Changing a nanobody's contacts with a PTS IIA component

The target is the IIA component of a PTS system from Lachnospiraceae, possibly only one domain of it. PTS proteins pass phosphate along a chain that drives sugar uptake in bacteria. The binder is a nanobody of 117 residues. Both chains are numbered sequentially from their first residue shown.

Target sequence: MVGVLIISHGTLCKGLVDSVSMVAGDIEQSKCISLLPGQEPGEFRETVTKALEALDTGMGVLVLTDLLGGTPFNTIAMLSQEYTVSVITGMNMAMGICTALQREADMSLEELSNLAEAAGHDGIKRLGIQKRGAAE

Starting nanobody sequence: DVQLVESGGGVVQPGGSLRLSCVASGYTSGIFMMGWYRQAPGKEREKVAHIYVRGIIAYADSAKGRFTISRDESKNTVYLQMNSLRPEDTAAYYCRAKLPWSRASYWGQGTLVTVSS

Predicted structure:
């Protein structure tokens, strides 16, 4: 099964996993890693590397992260040359729920990545207070 | 409860074609995925094709280039067009559906496809 790694500045990833567990239960074959204030980049990279090795059963790892161009993202981008990973930034609860409920043992990394990205977009709705029949 | 009704199975010569249909009903929240699986005698059930929300499609390697999954949302129907059929395609074909907020799968009763020379 494709593994899931959730990484963020601070405890955002832990909050996401906690919220997903309330709605969908645990995300199997997953790990959550926080970048701590003042943490050396090499220490964070080592922790992420060990997590990728533990999560990759031969099908790769989907990485959900917070900020495009932040240290968590840059760490995964560098490691992508040695590890089979796919990265989605701007993570939200809908992406986490998708990985908890819809991930299957024979689902490829590309297939899971497409579904998680689509779930993230579908989970963002702006509810207007406009009258019915507003033009597009 | 989601109900799935397959049709279109039958007996066909090698190189022939069949089109399977699966009609879904009894759901209220939309469908996350509909797909086709098959099980040959003495073998495990295997994925053939999935169609997901937003039209995302996935094929098993054995189906690529020969089988096409499609959906008519107005009829809540999914099709499997099977071309260039081979004896190894002989199996019971099952429709599967998943809802957006559940791990549960819904299965049809199956339709038999026999490819014989």
């Amino acid at each position: 099964m494709v593994g899931v790694l959730i990484i963020s500045h601070g405890t955002l990833c832990k909050g996401l996993v906690d919220s997903v567990s309330m709605v969908a239960g645990d995300i199997e074959q997953s790990k959550c890693i926080s970048l701590l204030p003042g943490q050396e980049p090499g220490e964070f990279r080592e922790t992420v590397t060990k997590a990728l090795e533990a999560l990759d059963t031969g099908m790769g790892v989907l990485v959900l992260t917070d900020l495009l161009g932040g240290t968590p993202f840059n760490t995964i981008a560098m490691l992508s040359q040695e590890y089979t990973v796919s990265v989605i930034t701007g993570m939200n609860m809908a992406m986490g729920i998708c990985t908890a409920l819809q991930r299957e043992a024979d689902m490829s990394l590309e297939e899971l990545s497409n579904l998680a990205e689509a779930a993230g977009h579908d989970g963002i709705k702006r509810l207007g207070i406009q009258k019915r029949g507003a033009a597009e | 409860d989601v109900q799935l009704v397959e049709s279109g199975g039958g007996v066909v010569q090698p190189g022939g074609s069949l089109r399977l249909s699966c009609v879904a009903s009894g759901y209220t929240s939309g469908i996350f995925m509909m797909g086709w699986y098959r099980q040959a005698p003495g073998k495990e059930r295997e994925k053939v094709a999935h169609i997901y929300v937003r039209g995302i499609i996935a094929y098993a390697d054995s189906a690529k280039g020969r089988f096409t999954i499609s959906r008519d949302e107005s009829k809540n129907t999914v099709y499997l067009q099977m071309n260039s059929l081979r004896p190894e395609d002989t199996a019971a074909y099952y429709c599967r559906a998943k809802l957006p907020w559940s791990r549960a799968s819904y299965w049809g009763q199956g339709t038999l496809v026999t490819v014989s020379s």

Structures and binding outcomes alike come from computation; nothing here was measured.

How does the starting design sit? In its predicted pose, it covers a patch of target helices and loops that mixes greasy residues (I97, L101, L115) with acidic ones (E104, E111). From CDR1, F32 packs against target Q102 and L115. From CDR2, Y52 hydrogen-bonds to E111 and rests on L115, R54 pairs with D122, I56 touches N114 and L115, and A58 lies against E111. Framework K47 also forms a salt bridge with E111. In CDR3, R96 pairs with E104, K98 and the backbones of L99 and P100 hydrogen-bond to Q102, W101 packs on I97, and the side chain of R103 reaches backbone groups of A24, D26 and A100. This design is the first baseline. Each variant is compared with the baseline of its moment, and replaces it only if it ranks higher.

1. Problem. Two CDR2 residues become isoleucine: Y52I + R54I. Y52 hydrogen-bonds to target E111 and packs on L115, while R54 touches A118 and forms a salt bridge with D122. Can greasy side chains serve here? Solution. Predicted binding is far weaker, and the baseline stays. The model gives no trustworthy placement, so new contacts cannot be read. One likely factor is that isoleucine has no polar group to offer E111, though the pair does not separate the two mutations.

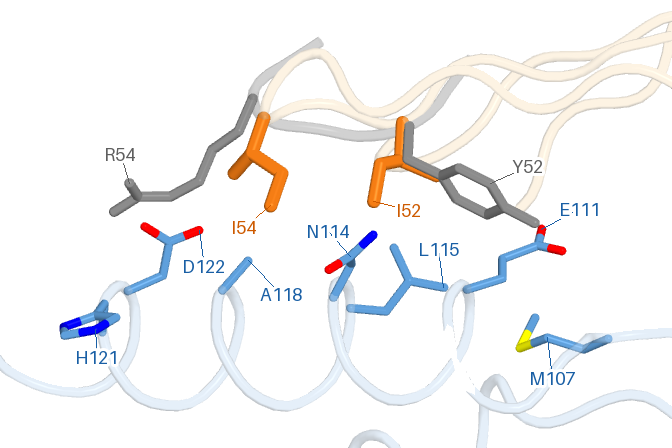
Y52I and R54I near target residues E111, L115, A118 and D122, with the old side chains in gray, the new ones in orange and the target's residues in blue. Here and below, any dashes link polar atoms that lie close in one sampled model; the text counts only contacts that most of the models share.

2. Problem. Now F32H + Y52N, one mutation in CDR1 and one in CDR2. F32 packs on target Q102 and L115; Y52 again holds E111 and L115. Would smaller, more polar side chains do the same work? Solution. The variant ranks far lower, so the baseline is kept. Again no reliable pose emerges. Both mutations give up nonpolar surface that could cover L115, which may contribute, but their shares cannot be told apart.

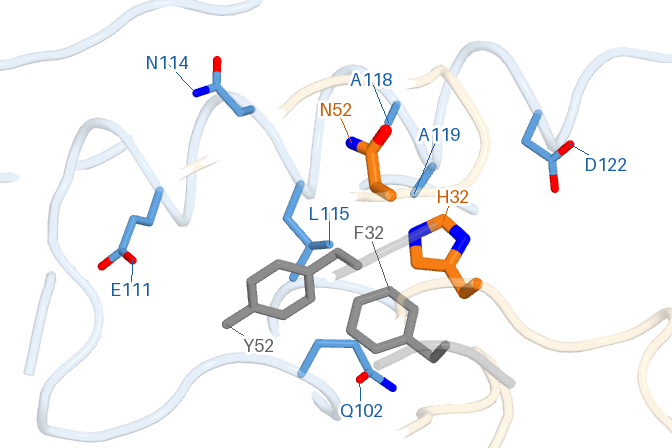
F32H and Y52N near target residues Q102, E111 and L115.

3. Problem. Consider A58T + P100D. A58, in CDR2, packs on target E111, and P100, in CDR3, hydrogen-bonds to Q102 through its backbone. What do a hydroxyl at 58 and a negative charge at 100 bring? Solution. Predicted binding is improved, and this variant becomes the baseline. T58 still packs on E111 and now hydrogen-bonds to it, whereas D100 only grazes Q102. K98 gains a hydrogen bond to the backbone of target L101. Threonine's hydroxyl suits an acidic neighbor, a plausible source of the gain, but the mutations were made together.

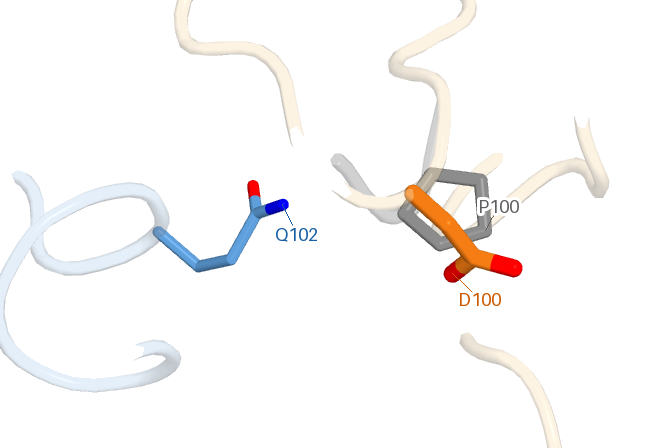
P100D near target residue Q102.

4. Problem. D100N isolates one feature of the new CDR3 residue: its charge. D100 has only marginal contact with target Q102, and asparagine is nearly the same size but neutral. Does the charge matter? Solution. Predicted binding is essentially unchanged, and the baseline keeps D100. N100 grazes Q102 just as D100 did. With so little contact, the charge probably counts for little here.

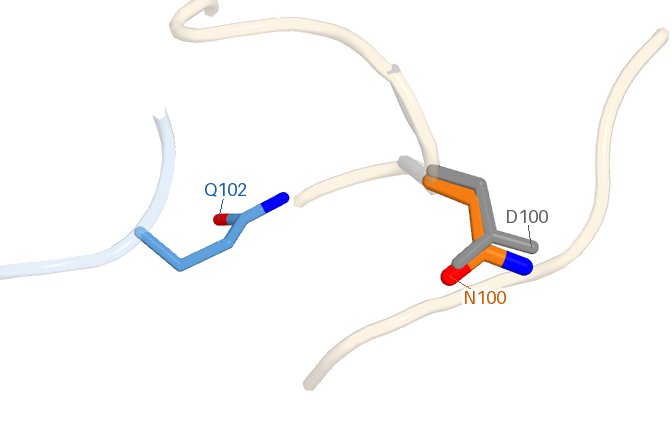
D100N near target residue Q102.

5. Problem. Y52F + R103N trims polar groups in CDR2 and CDR3. Y52 hydrogen-bonds to target E111 and packs on E111 and L115. R103 packs on L101, and its side chain hydrogen-bonds to the backbones of D26 and A100. Is the ring of residue 52 enough without its hydroxyl, and can a short amide replace arginine? Solution. Predicted binding drops sharply, leaving the baseline in place. The pose is too uncertain to show what replaces the old contacts. Phenylalanine cannot make a side-chain hydrogen bond and asparagine is shorter than arginine, so either mutation, or both, could be responsible.

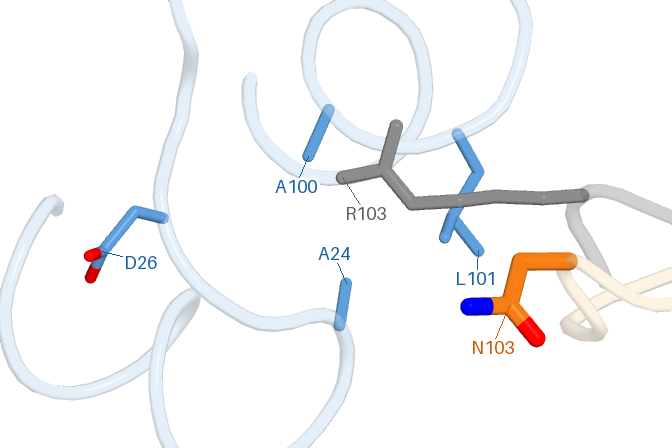
R103N near target residues A24, D26, A100 and L101.

6. Problem. F32Q tests CDR1 alone. F32 packs on target Q102 and L115; glutamine is polar and has no ring. Can it cover the same surface? Solution. The variant ranks far lower, and the baseline is retained. Q32 still packs on Q102 but no longer on L115. Elsewhere, the hydrogen bonds from Y52 to E111 and from the L99 backbone to Q102 disappear. A polar side chain is probably a poor partner for greasy L115.

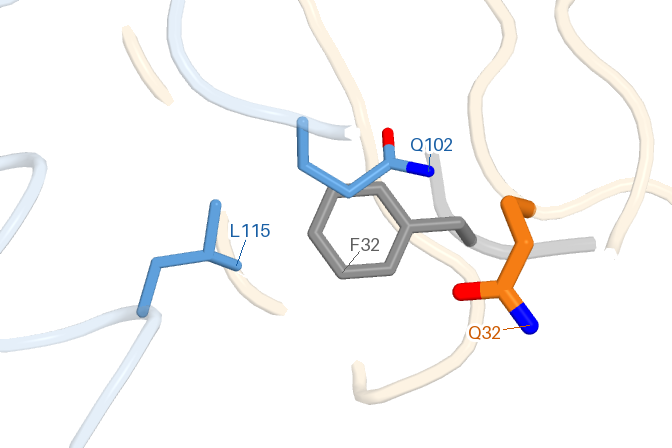
F32Q near target residues Q102 and L115.

7. Problem. I56Y enlarges a CDR2 side chain. I56 packs on target N114 and L115. What happens when an aromatic ring with a hydroxyl takes its place? Solution. Predicted binding is stronger, so Y56 joins the baseline. The new side chain packs on E111 and N114 rather than N114 and L115, while K98 loses its hydrogen bond to the L101 backbone. Tyrosine's larger, partly polar surface likely suits these polar neighbors better than isoleucine does.

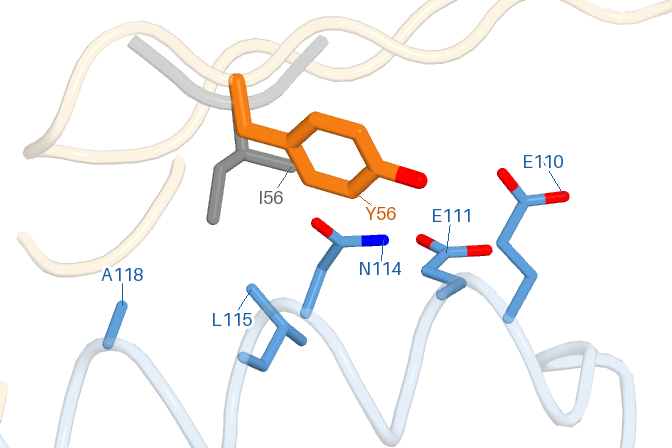
I56Y near target residues E111, N114 and L115.

8. Problem. F32L keeps CDR1 greasy but removes the ring. F32 packs on target Q102 and L115. Is any nonpolar side chain good enough? Solution. The variant ranks lower, and the baseline keeps F32. L32 touches the same two residues, and H50 and K98 even gain polar contacts with E111, Q102 and E104, while R54 stops packing on A118. The contact list does not account for the loss; the smaller, non-aromatic side chain may simply cover less surface.

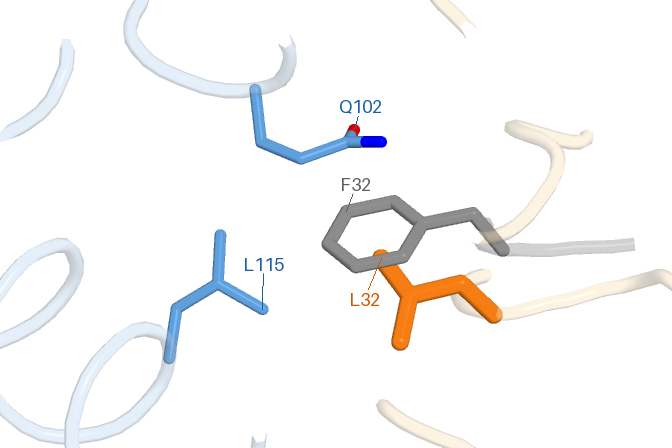
F32L near target residues Q102 and L115.

9. Problem. Y52D + R103K changes one charge and preserves another. Y52 hydrogen-bonds to target E111 and packs on E111 and L115. R103 packs on L101, with side-chain hydrogen bonds to the backbones of A24, D26 and A100. Will aspartate and lysine substitute? Solution. Predicted binding is greatly reduced, and the baseline stands. D52 merely brushes L115, and K103 keeps L101 but none of the backbone hydrogen bonds. K98 trades its packing on Q102 for a salt bridge with E104. Placing a negative charge near E111 is probably unfavorable, though R103K may share the blame.

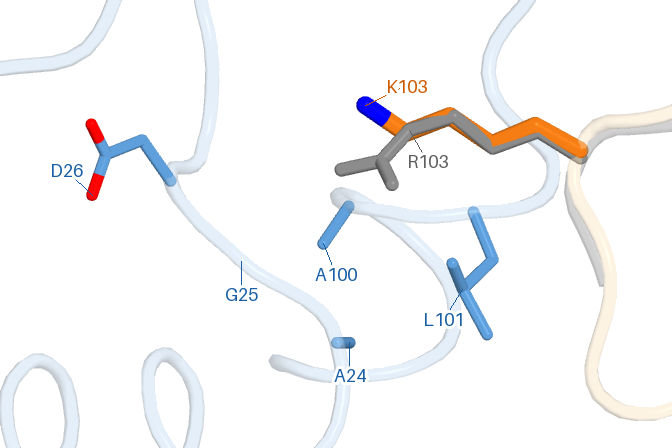
R103K near target residues A24, D26, A100 and L101.

10. Problem. S102N makes a CDR3 residue slightly larger. S102 has only slight contact with target L101 and Q102. Can a residue at the edge of the interface matter? Solution. Predicted binding is weaker, so S102 remains in the baseline. N102 grazes the same two residues, and no other contact changes. The contacts offer no explanation.

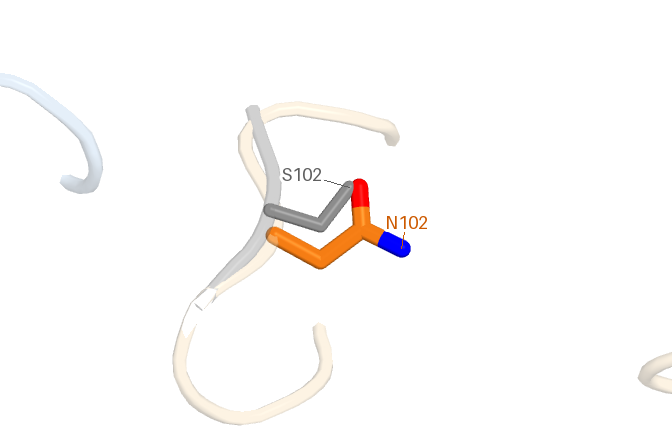
S102N, with no target residue close enough to be drawn.

11. Problem. T58S + L99G shaves down two side chains. T58, in CDR2, packs on target E111; L99, in CDR3, hydrogen-bonds to Q102 through its backbone. Is what remains sufficient? Solution. The variant ranks lower, and the baseline does not move. S58 hydrogen-bonds to E111 but no longer packs on it, and G99 keeps its backbone bond. D100's backbone now bonds to Q102 as well, while K98 exchanges packing on Q102 for a salt bridge with E104. Less side-chain bulk may explain the decline, but which mutation matters more is unknown.

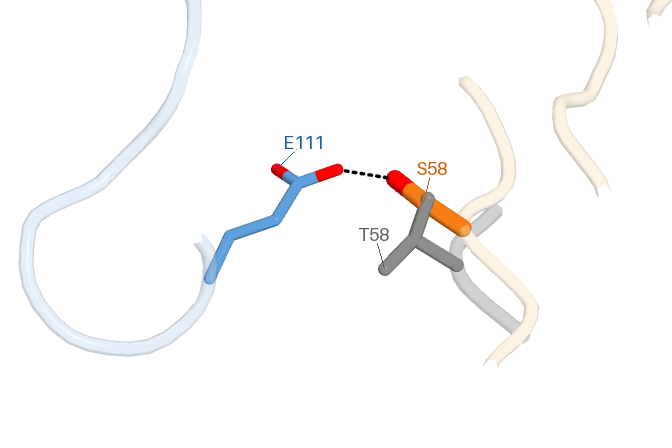
T58S near target residue E111.

12. Problem. Y56D + L99W puts a charge in CDR2 and a large ring in CDR3. Y56 packs on target E111 and N114, and L99 reaches Q102 through its backbone. How does the site receive them? Solution. Predicted binding falls steeply, and the baseline persists. D56 hardly contacts N114 and leaves E111, W99 keeps the backbone bond, and K98 no longer packs on Q102. Aspartate is likely repelled by nearby acidic residues, but L99W cannot be cleared.

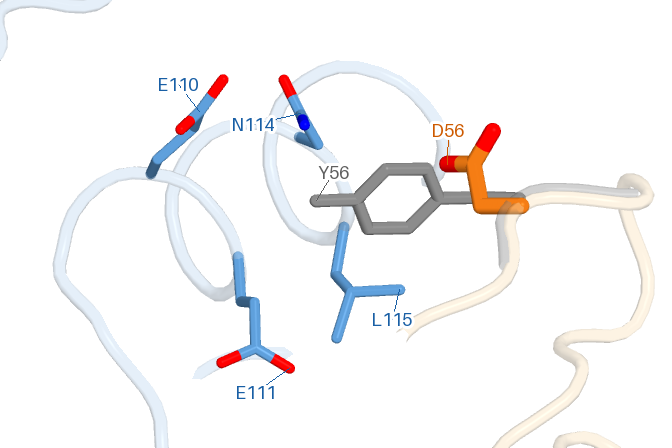
Y56D near target residues E110, E111 and N114.

13. Problem. R54S + W101M shrinks one residue in CDR2 and one in CDR3. R54 packs on target A118 and D122 and forms a salt bridge with D122; W101 packs on I97. Can the interface spare an ion pair and a large ring? Solution. Predicted binding is improved, and both mutations enter the baseline. S54 has only a light touch on A118, with no contact to D122, while M101 still packs on I97. Methionine is nonpolar, which fits that contact, but the listed contacts do not show why the pair ranks higher.

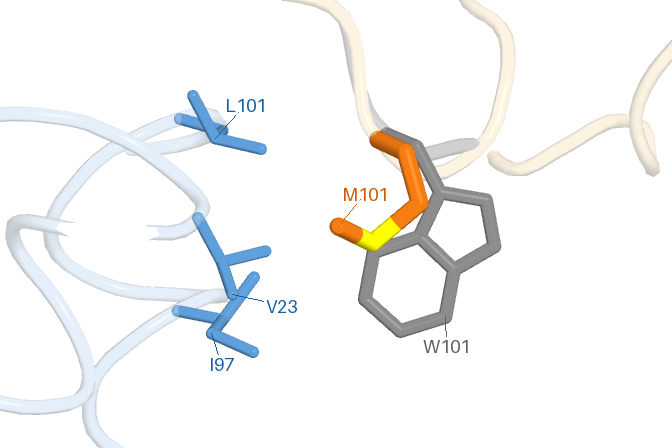
W101M near target residues V23, I97 and L101.

14. Problem. R96H + K98N alters two basic CDR3 residues. R96 forms a salt bridge with target E104, and K98 hydrogen-bonds to Q102 and packs on it. Are their positive charges needed? Solution. The variant ranks far lower, so the baseline holds. No dependable pose is found. Weakening the positive charge near E104 is a likely contributor, but the two positions are not separated.

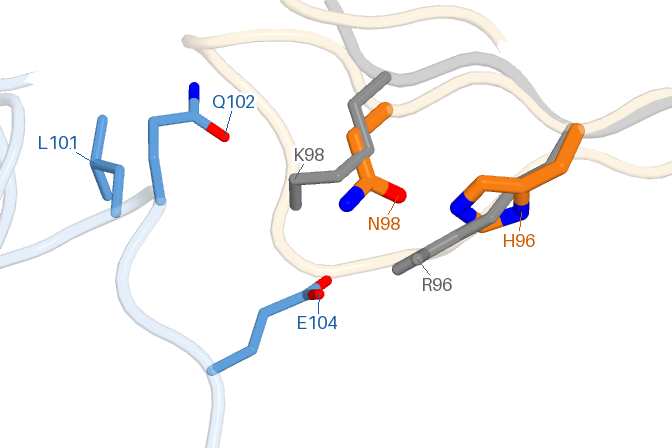
R96H and K98N near target residues Q102 and E104.

15. Problem. Y52N + L99I returns to asparagine at 52, now in a different baseline. Y52 hydrogen-bonds to target E111 and packs on L115, and L99 bonds to Q102 through its backbone. Does the altered surrounding make room for it? Solution. Predicted binding is again far weaker, and the baseline is unchanged. The model cannot place the variant with confidence. Asparagine is polar but lacks tyrosine's ring, which may leave L115 poorly covered; any effect of L99I remains hidden.

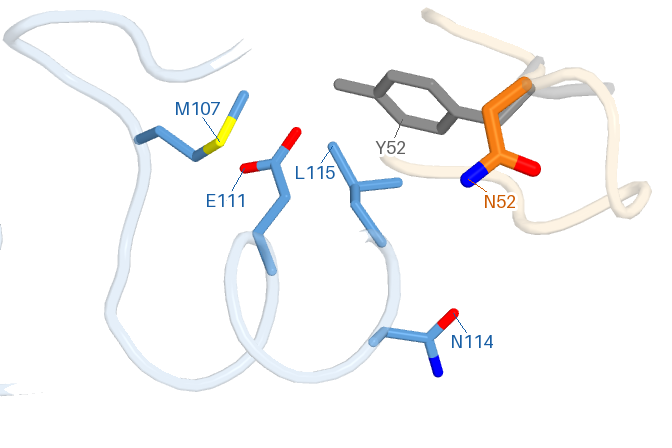
Y52N near target residues E111, N114 and L115.

The best design is therefore the variant from trial 13, which carries A58T, P100D, I56Y, R54S and W101M. It ranks far higher than the starting design, with a confidently predicted interface.

Final nanobody sequence: DVQLVESGGGVVQPGGSLRLSCVASGYTSGIFMMGWYRQAPGKEREKVAHIYVSGYITYADSAKGRFTISRDESKNTVYLQMNSLRPEDTAAYYCRAKLDMSRASYWGQGTLVTVSS

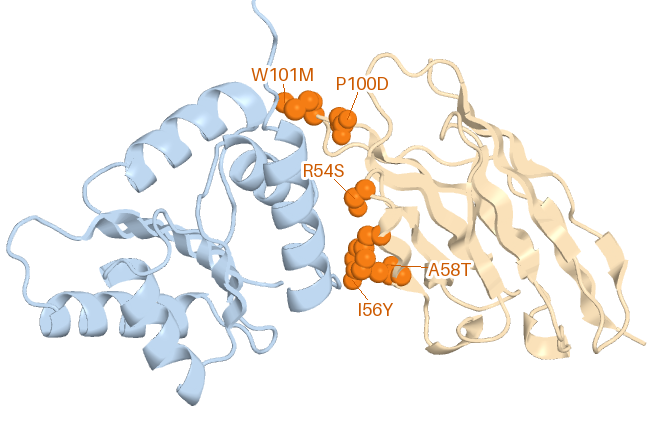
The whole final complex, with the target in pale blue, the nanobody in pale orange and the side chains that differ from the start as orange spheres.

What does this target want from a binder? The predictions favor a large aromatic, nonpolar side chain at 32, against target Q102 and L115; glutamine and leucine each rank lower on their own. They favor tyrosine at 52, which combines a ring for L115 with a hydrogen bond to E111. Every replacement there ranks far lower, though always alongside another mutation. Tyrosine at 56 is the clearest single gain, while an acid there looks risky beside E110 and E111. Threonine at 58 appears in an improved pair, so its own value is likely but unproven.

In CDR3, the predictions favor keeping basic R96 and K98 near E104 and Q102, and R103 for its reach to the target's backbone, although these positions were changed only in pairs. A nonpolar residue at 101 suits I97, and methionine is acceptable there. Position 100 tolerates aspartate or asparagine, S102 is best left alone for reasons the contacts do not reveal, and the salt bridge from R54 to D122 appears dispensable, at least alongside W101M. Above all, avoid adding negative charge near E111 or giving up the cover over L115.